# Designing a nanobody against a type III restriction-modification methyltransferase

The target was a methyltransferase from a type III restriction-modification system of Pseudomonadota, and the sequence used may represent one domain of it.

Target sequence: MNTDFDPQIDFLPKIDLNNEQLHQLLTTWRVFDGCRLTEKVETFDLAGYTAYCCRQHLYLLASGFTSESVKALIERLDHDKDFVPERIVLFGENIDSAMQKELAQAVKTYANKKGLNNLSVLARY

Starting nanobody: QVQLVESGGGLVQPGRSLRLSCAASGYPIRFLGMAWYRQAPGKQRELVASIRISGSTNYADSVKGRFTISRDNGKNTVYLQMNSLKPEDTAVYYCNVMGTDYWGQGTQVTVSS

A model of the two together, with the target as the first chain:
Amino acid sequence: MNTDFDPQIDFLPKIDLNNEQLHQLLTTWRVFDGCRLTEKVETFDLAGYTAYCCRQHLYLLASGFTSESVKALIERLDHDKDFVPERIVLFGENIDSAMQKELAQAVKTYANKKGLNNLSVLARY
Amino acid sequence: QVQLVESGGGLVQPGRSLRLSCAASGYPIRFLGMAWYRQAPGKQRELVASIRISGSTNYADSVKGRFTISRDNGKNTVYLQMNSLKPEDTAVYYCNVMGTDYWGQGTQVTVSS
Repeated sequence: MNTDFDPQIDFLPKIDLNNEQLHQLLTTWRVFDGCRLTEKVETFDLAGYTAYCCRQHLYLLASGFTSESVKALIERLDHDKDFVPERIVLFGENIDSAMQKELAQAVKTYANKKGLNNLSVLARY
Repeated sequence: QVQLVESGGGLVQPGRSLRLSCAASGYPIRFLGMAWYRQAPGKQRELVASIRISGSTNYADSVKGRFTISRDNGKNTVYLQMNSLKPEDTAVYYCNVMGTDYWGQGTQVTVSS
């Protein structure tokens, strides 16, 4: 009988960001992406998951992003005229590859349905 | 805006070592994932090694055990230590900010008798 341990199971650690680390990461990435330090960073609740937005860049940094978060994101895009991100930037250490693929597919499907050519998903590590 | 400059390439005999450096300027790399790619003439650019924000590293199978990627965030620099070099390692080596189109100019590594 074969023992079914798979040593290739993805054990990449999620990075639990304390408030200081989250602030540093968000600041680093939003300034890298062209958001000025004086610009307001807006927060968005996605079914209990907090996302951050500046200069049409939506940042998904913390762990805990789920399929419910994906659904909430798509619903918000559809119903909130003032929620107009053009790029969704995620921290790949905290959002595993399966969830990244689910998000990318959902966003692509939504963008195609609505004729949006400028909405994309990008992972950073 | 980040600018990347590679250095440390050269002509070396098989079995020898080189250390490549990628000096970043214009922006701190502390919260940026970094990678080394290489491209031999007539071939596609391929990932050699990467180092994530967490410090986790990844290597192409062809270089695993021989090459080591590291970073010094205080010097804003990424390194590639290349040991036991083979003629197959001959290529232009490029530094890259992962997930972006920010690349260095490349540094030539030639491994030949």

The site combined a helical face, bearing the target's L25, T28, W29 and F32, with strand and loop residues including F91, E93 and Y125. The binder's CDR1 lay against the helical face, CDR2 reached F91, E93 and Y125, and CDR3 touched F32 and Y125. Numbering runs sequentially along each chain, without an antibody scheme.

All structures and outcomes here were computed, so they are predictions of binding and not measurements. Each variant was built on the best design so far and compared with it, and all changes were to the binder.

## R52Q+I53H+M98K+T100F

The calculation strongly disfavored this variant. In the starting binder, R52 formed a salt bridge with the target's E93, while I53 nestled against the target's W29, F91 and Y125. Removing that charge and putting polar histidine among aromatic rings may both have hurt, but no reliable pose emerged to show it.

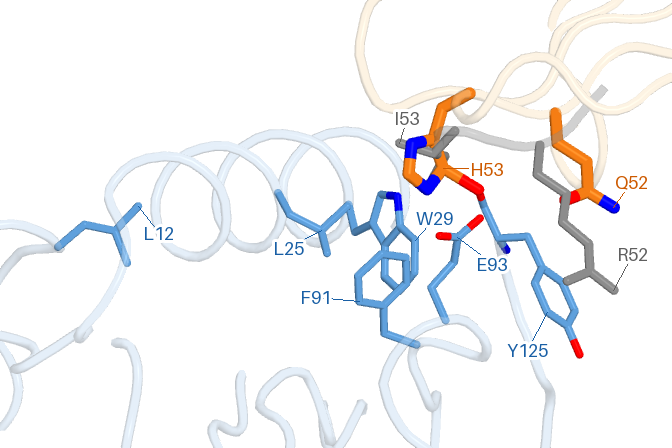
Binder changes I53H and R52Q near the target's W29, F91, E93 and Y125, with old side chains gray, new ones orange and target residues blue. Throughout, dashed lines are the polar contacts of just the one model drawn; a bond that most other predictions lack is treated as absent in the text.

## S54K+Y102F

This pair was favored and became the best design so far. Binder S54 had touched the target's I15 and hydrogen-bonded to E93. The longer, positive lysine made a salt bridge with the target's D16, hydrogen-bonded to N94, lay along F91 and paired backbones with I15.

As the pose shifted, binder R52 lost its salt bridge, but F31 gained the target's L17 and Q21, and I53 gained L25. Binder F102 met the target's F32 just as tyrosine had, so lysine seemed the likelier contributor.

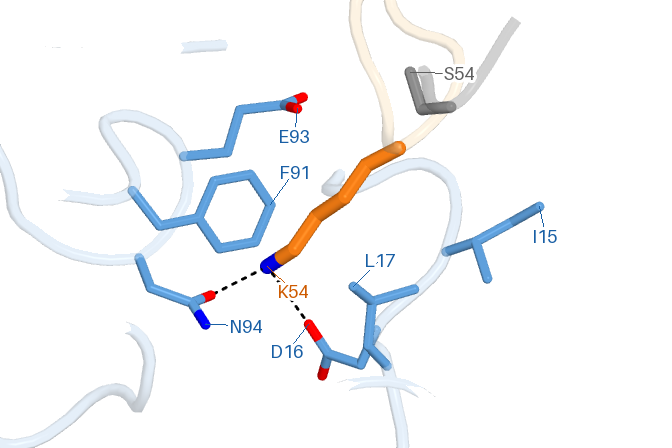
Binder change S54K beside the target's I15, D16, F91, E93 and N94.

## Y27F+F31M+I53V+S56D

These changes were disfavored. Binder F27 still touched the target's F32 but lacked tyrosine's hydrogen bonds to the helix backbone. M31 lost the target's L17, Q21 and T28, and the shorter V53 lost L25 and W29, although both reached L12. Binder D56 lost serine's contact with the target's K14, and K54 lost its salt bridge. Thinner packing was a plausible cause.

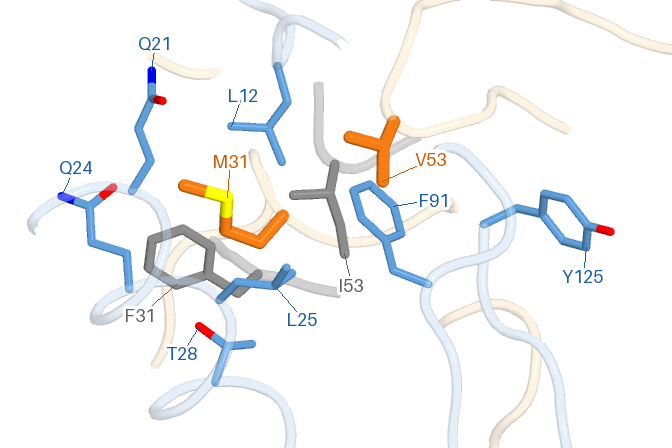
Binder changes F31M and I53V among the target's L12, Q24, L25, T28, F91 and Y125.

## Y27D+K54P

The calculation disfavored this pair. Binder D27 only grazed the target's V31 and F32, where tyrosine had packed. Proline has neither a charge nor a backbone NH, and of lysine's partners on the target, P54 kept only E93. Binder R52 regained its salt bridge with E93 in the altered pose, apparently too little compensation.

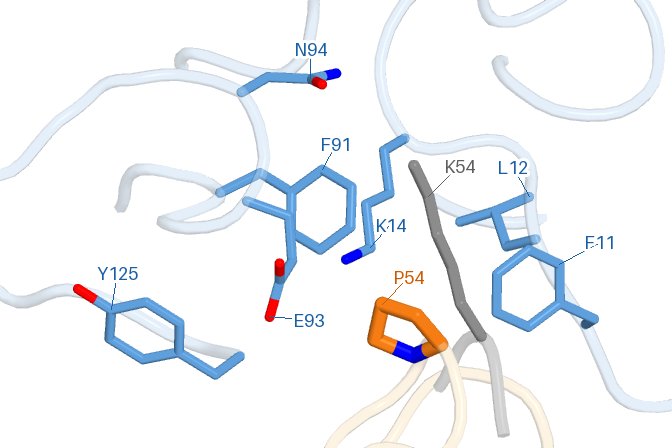
Binder change K54P near the target's F91, E93 and N94.

## F31Y+G33R

This variant was also disfavored. Binder Y31 added a hydrogen bond to the target's Q24 but lost L17. R33 rested on the target's Y125, which glycine had only brushed, while binder I53 slipped off L25. The new contacts may have been worth less than the lost packing against leucines.

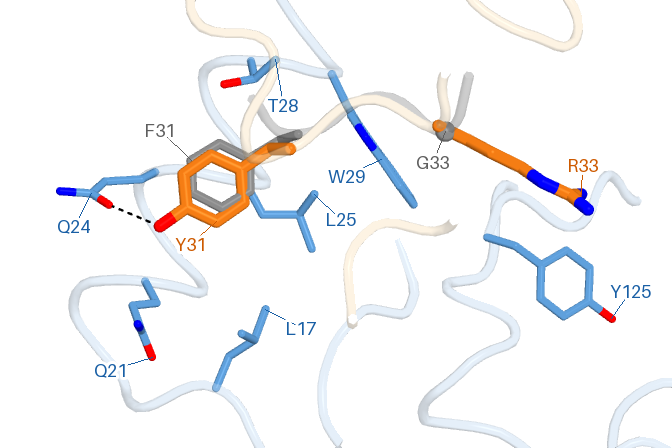
Binder changes F31Y and G33R with the target's L17, Q24, L25 and Y125.

## L32H+K54Y

The calculation strongly disfavored these changes and gave no dependable pose. Binder L32 had lightly touched the target's W29 and F32, nonpolar neighbors for a histidine. Tyrosine at binder position 54 could not supply lysine's salt bridge to the target's D16, which may have contributed.

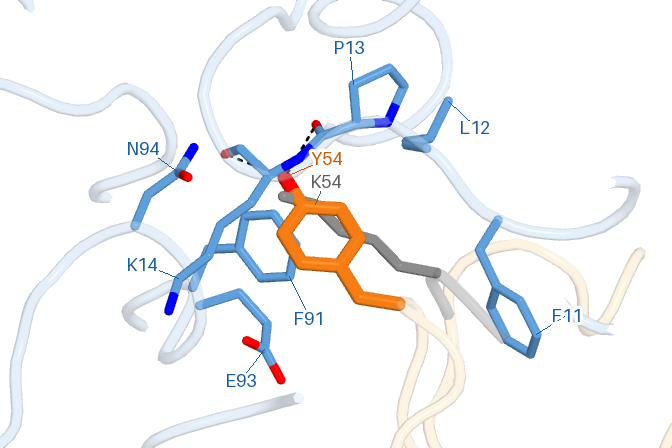
Binder change K54Y near the target's F91, E93 and N94.

## K54P+G55E

This pair was strongly disfavored, and its placement was uncertain. Binder G55 had sat just within reach of the target's E93. Adding glutamate there while removing the neighboring lysine made CDR2 more negative beside an acidic patch, so repulsion was one possible explanation.

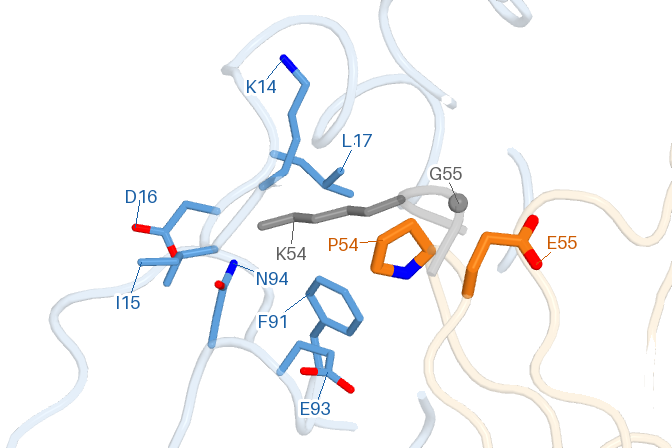
Binder changes K54P and G55E near the target's D16, E93 and N94.

## G33W+K54F

Here too the variant was strongly disfavored, with no trustworthy pose. Binder G33 had lain close to the target's Y125, where tryptophan would demand far more room. Phenylalanine at binder position 54 could reproduce none of lysine's polar side-chain interactions.

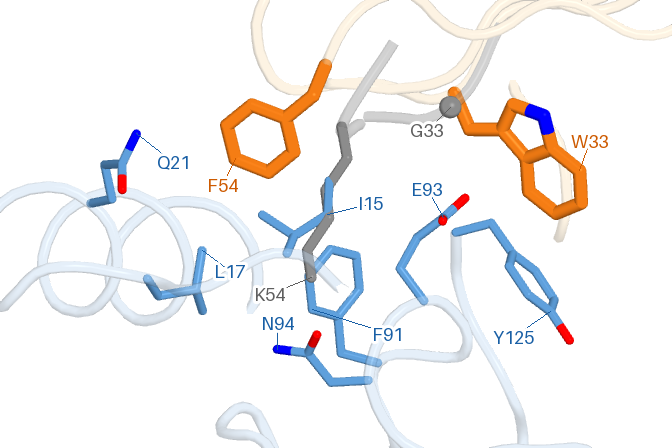
Binder changes K54F and G33W with the target's I15, F91, E93 and Y125.

## Y27H+F31N+R52Y+I53Y

The calculation strongly disfavored this set and could not place it with confidence. Binder F31 and I53 had both packed against the target's L25 and its neighbors. Small, polar asparagine and bulky tyrosine probably fitted these spaces poorly, although the changes at binder positions 27 and 52 could also have mattered.

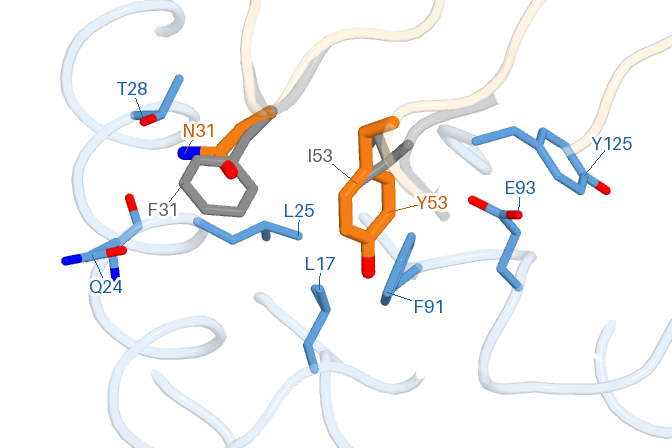
Binder changes I53Y and F31N, superimposed on the earlier design's pose, near the target's L17, L25, F91 and Y125.

## Y27K+G55V

These changes were strongly disfavored. Binder K27 still lay against the target's V31 and F32 but lost tyrosine's hydrogen bonds, and V55 found no lasting partner. The binder moved, taking F31 off the target's L17 and I53 off L25. These modest losses did not fully explain so large a drop.

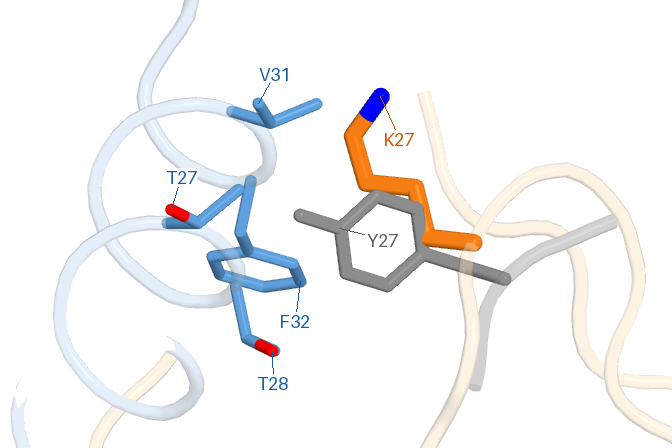
Binder change Y27K beside the target's T28, V31 and F32.

## I53V+K54G

Shortening both side chains was strongly disfavored and left no credible pose. Binder I53 and K54 had together covered the target's I15, L25, W29, F91 and Y125. Valine offered less nonpolar surface and glycine no side chain, so CDR2 presumably lost much of its hold.

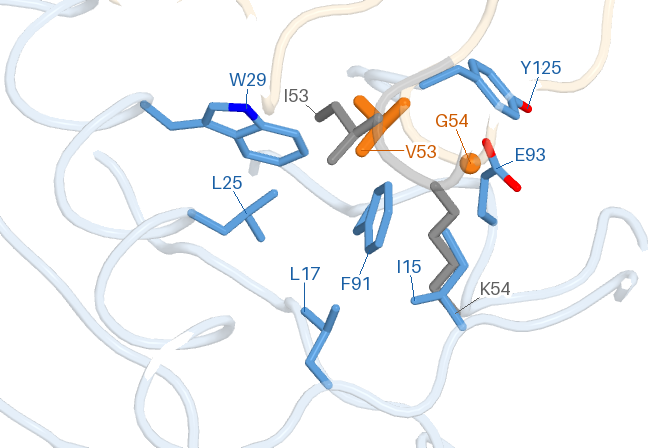
Binder changes I53V and K54G among the target's I15, L25, W29, F91 and Y125.

## F31Y+I53V+K54S+F102Y

The calculation disfavored this variant, which restored the starting residues at binder positions 54 and 102. S54 hydrogen-bonded to the target's E93 but did not reach D16 or N94. Binder Y31 hydrogen-bonded to the target's Q24 while losing L17 and Q21, and V53 lost L25 and W29. Binder Y102 kept its contact and R52 recovered its salt bridge, which apparently did not offset the losses.

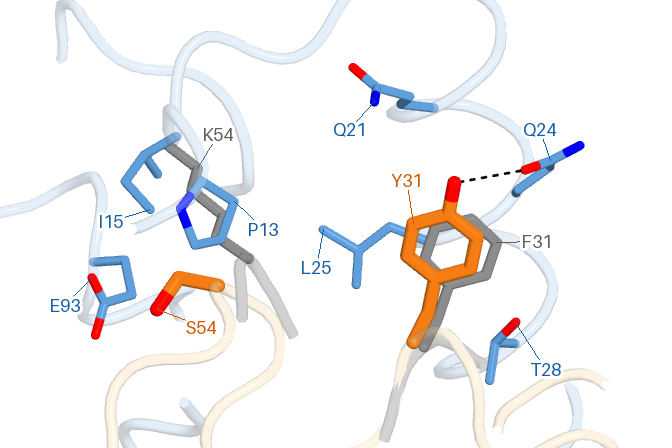
Binder changes F31Y and K54S with the target's I15, Q24, L25 and E93.

## Y27L+T100Y

This pair was favored, and both changes were carried forward. Binder L27 kept nonpolar contact with the target's V31 and F32, so tyrosine's hydrogen bonds there proved dispensable. Binder Y100 kept threonine's contact with the target's F32 and extended to R124, packing against it and forming a hydrogen bond. Binder K54 also gained a hydrogen bond to the target's E93 backbone. Neither change could be credited alone.

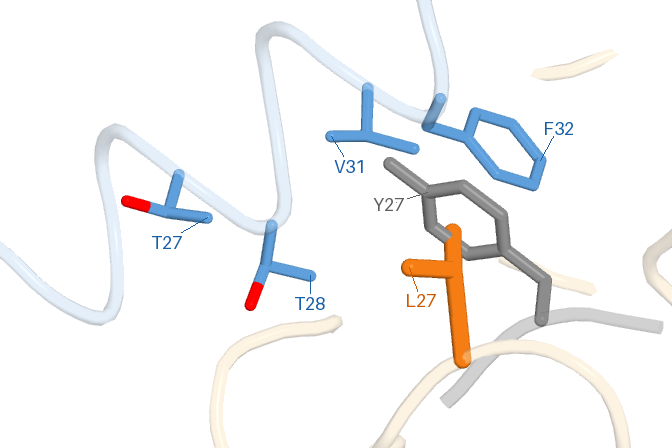
Binder change Y27L beside the target's T28, V31 and F32.

## L32F+G55Y+G99A+Y100T

The calculation favored this set, making it the best design so far. At binder position 32, leucine had by now touched only the target's T28, whereas phenylalanine also met the target's W29 and F32 rings. Binder Y55 reached the target's D4 and I15, where glycine had made no stable contact, and A99 brushed the target's strand from L122 to R124.

The return to binder T100 gave up the hydrogen bond to the target's R124. In the shifted pose, binder I53 traded the target's W29 for L17, and V97 left the target's F32. The added aromatic packing plausibly outweighed these losses.

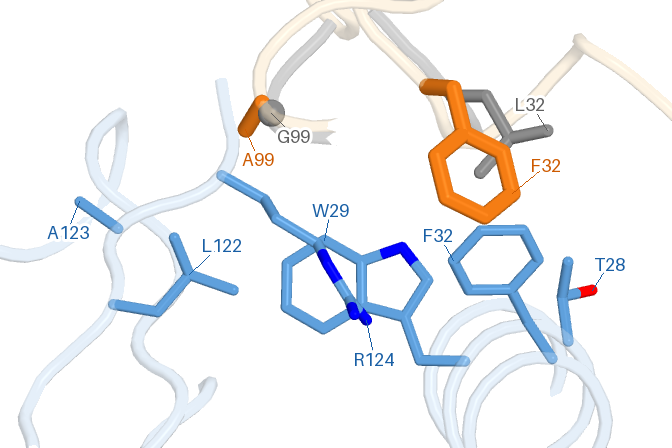
Binder changes L32F and G99A with the target's T28, W29, F32 and L122 to R124.

## R52H+I53N

This variant was strongly disfavored and yielded no reliable pose. Binder R52 had lain against the target's E93 and Y125, and I53 against L17, L25, F91 and Y125. Histidine shortened the reach of the first, while asparagine brought a polar amide to a largely hydrophobic spot, probably at a cost.

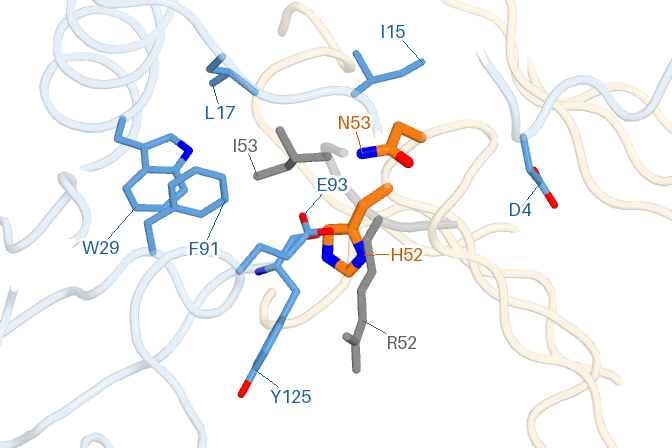
Binder changes I53N and R52H, overlaid on the earlier design's pose, near the target's L17, F91, E93 and Y125.

## L27E+A99Y

The calculation strongly disfavored this pair. Binder L27 had packed against the target's F32, which charged glutamate only skimmed. Binder Y99 met the target's Y125 instead of the strand that alanine had brushed. Its bulk may have displaced the binder, since F31 and I53 both lost the target's L17, and I53 lost a backbone hydrogen bond to E93.

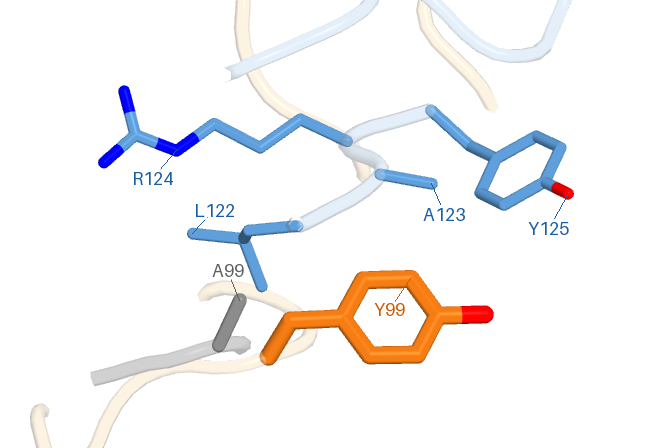
Binder change A99Y beside the target's L122, A123, R124 and Y125.

## G33W+T57I+T100G+F102Y

These changes were strongly disfavored. Binder W33 packed against the target's Y125 and I53 regained W29, while position 57 had no consistent partner before or after. However, binder G100 and Y102 made only glancing contact with the target's F32, and L27 left it altogether. Uncovering that ring was a likely cost.

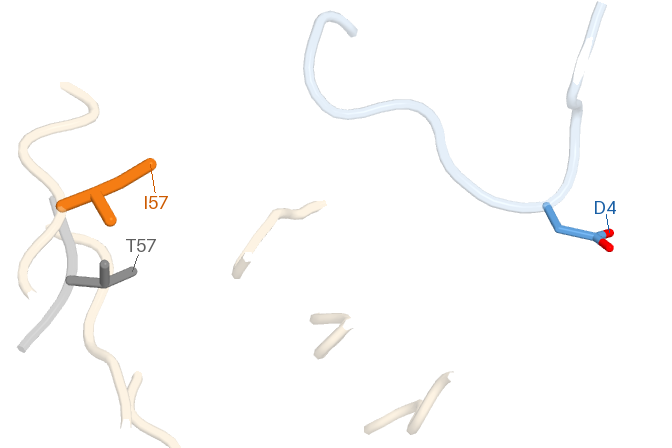
Binder change T57I with the target's D4.

## I53T+Y55L

This pair was strongly disfavored by the calculation. Binder T53 added hydrogen bonds to the target's E93 and the backbone of Y125, but lost L17 and L25. Binder L55 lost tyrosine's contacts with the target's D4 and I15, and the shift took binder F31 off L17 and Q21. Extra hydrogen bonds seemed a poor exchange for nonpolar packing.

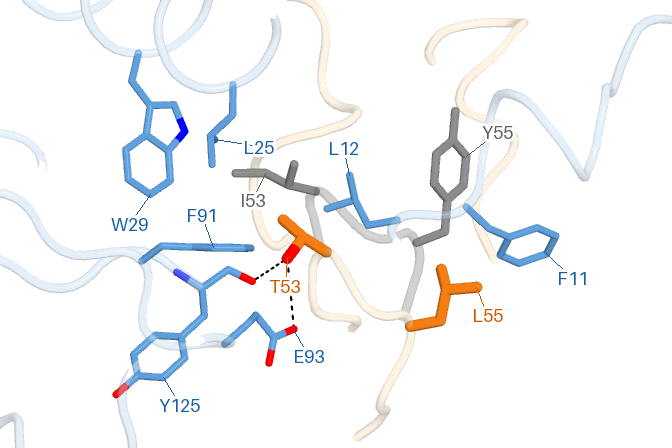
Binder changes I53T and Y55L with the target's L25, F91, E93 and Y125.

## The resulting design

The best design overall carried Y27L+L32F+S54K+G55Y+G99A+Y102F. The calculation strongly favored it over the start and predicted its interface with confidence.

Final sequence: QVQLVESGGGLVQPGRSLRLSCAASGLPIRFFGMAWYRQAPGKQRELVASIRIKYSTNYADSVKGRFTISRDNGKNTVYLQMNSLKPEDTAVYYCNVMATDFWGQGTQVTVSS

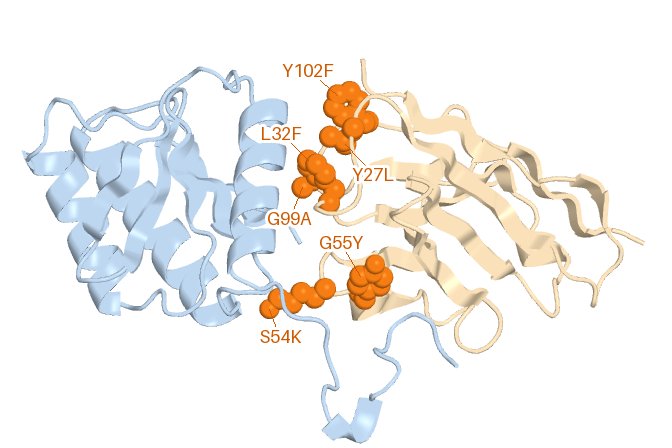
The whole final complex, with the target pale blue, the binder pale orange and side chains that differ from the start as orange spheres.

## What this target wants from a binder

Because changes always came in groups, preferences at single positions remain inferences. The predictions favored a hydrophobic center, with binder F31 against the target's L17, L25 and nearby helix, and binder I53 against L17, L25, F91 and Y125. Beside it they favored a long, positive side chain, binder K54, reaching the target's D16, E93 and N94. Every variant that replaced F31, I53 or K54 was disfavored.

Around this center, the predictions favored aromatic rings at binder positions 32 and 55, the first against the target's W29 and F32, the second against D4 and I15. They also favored keeping the target's F32 covered, as binder L27, T100 and F102 did.

The predictions argued against charge at binder position 27, bulk at 33 and 99, and smaller or more polar side chains at 31 and 53, even when these offered a new hydrogen bond.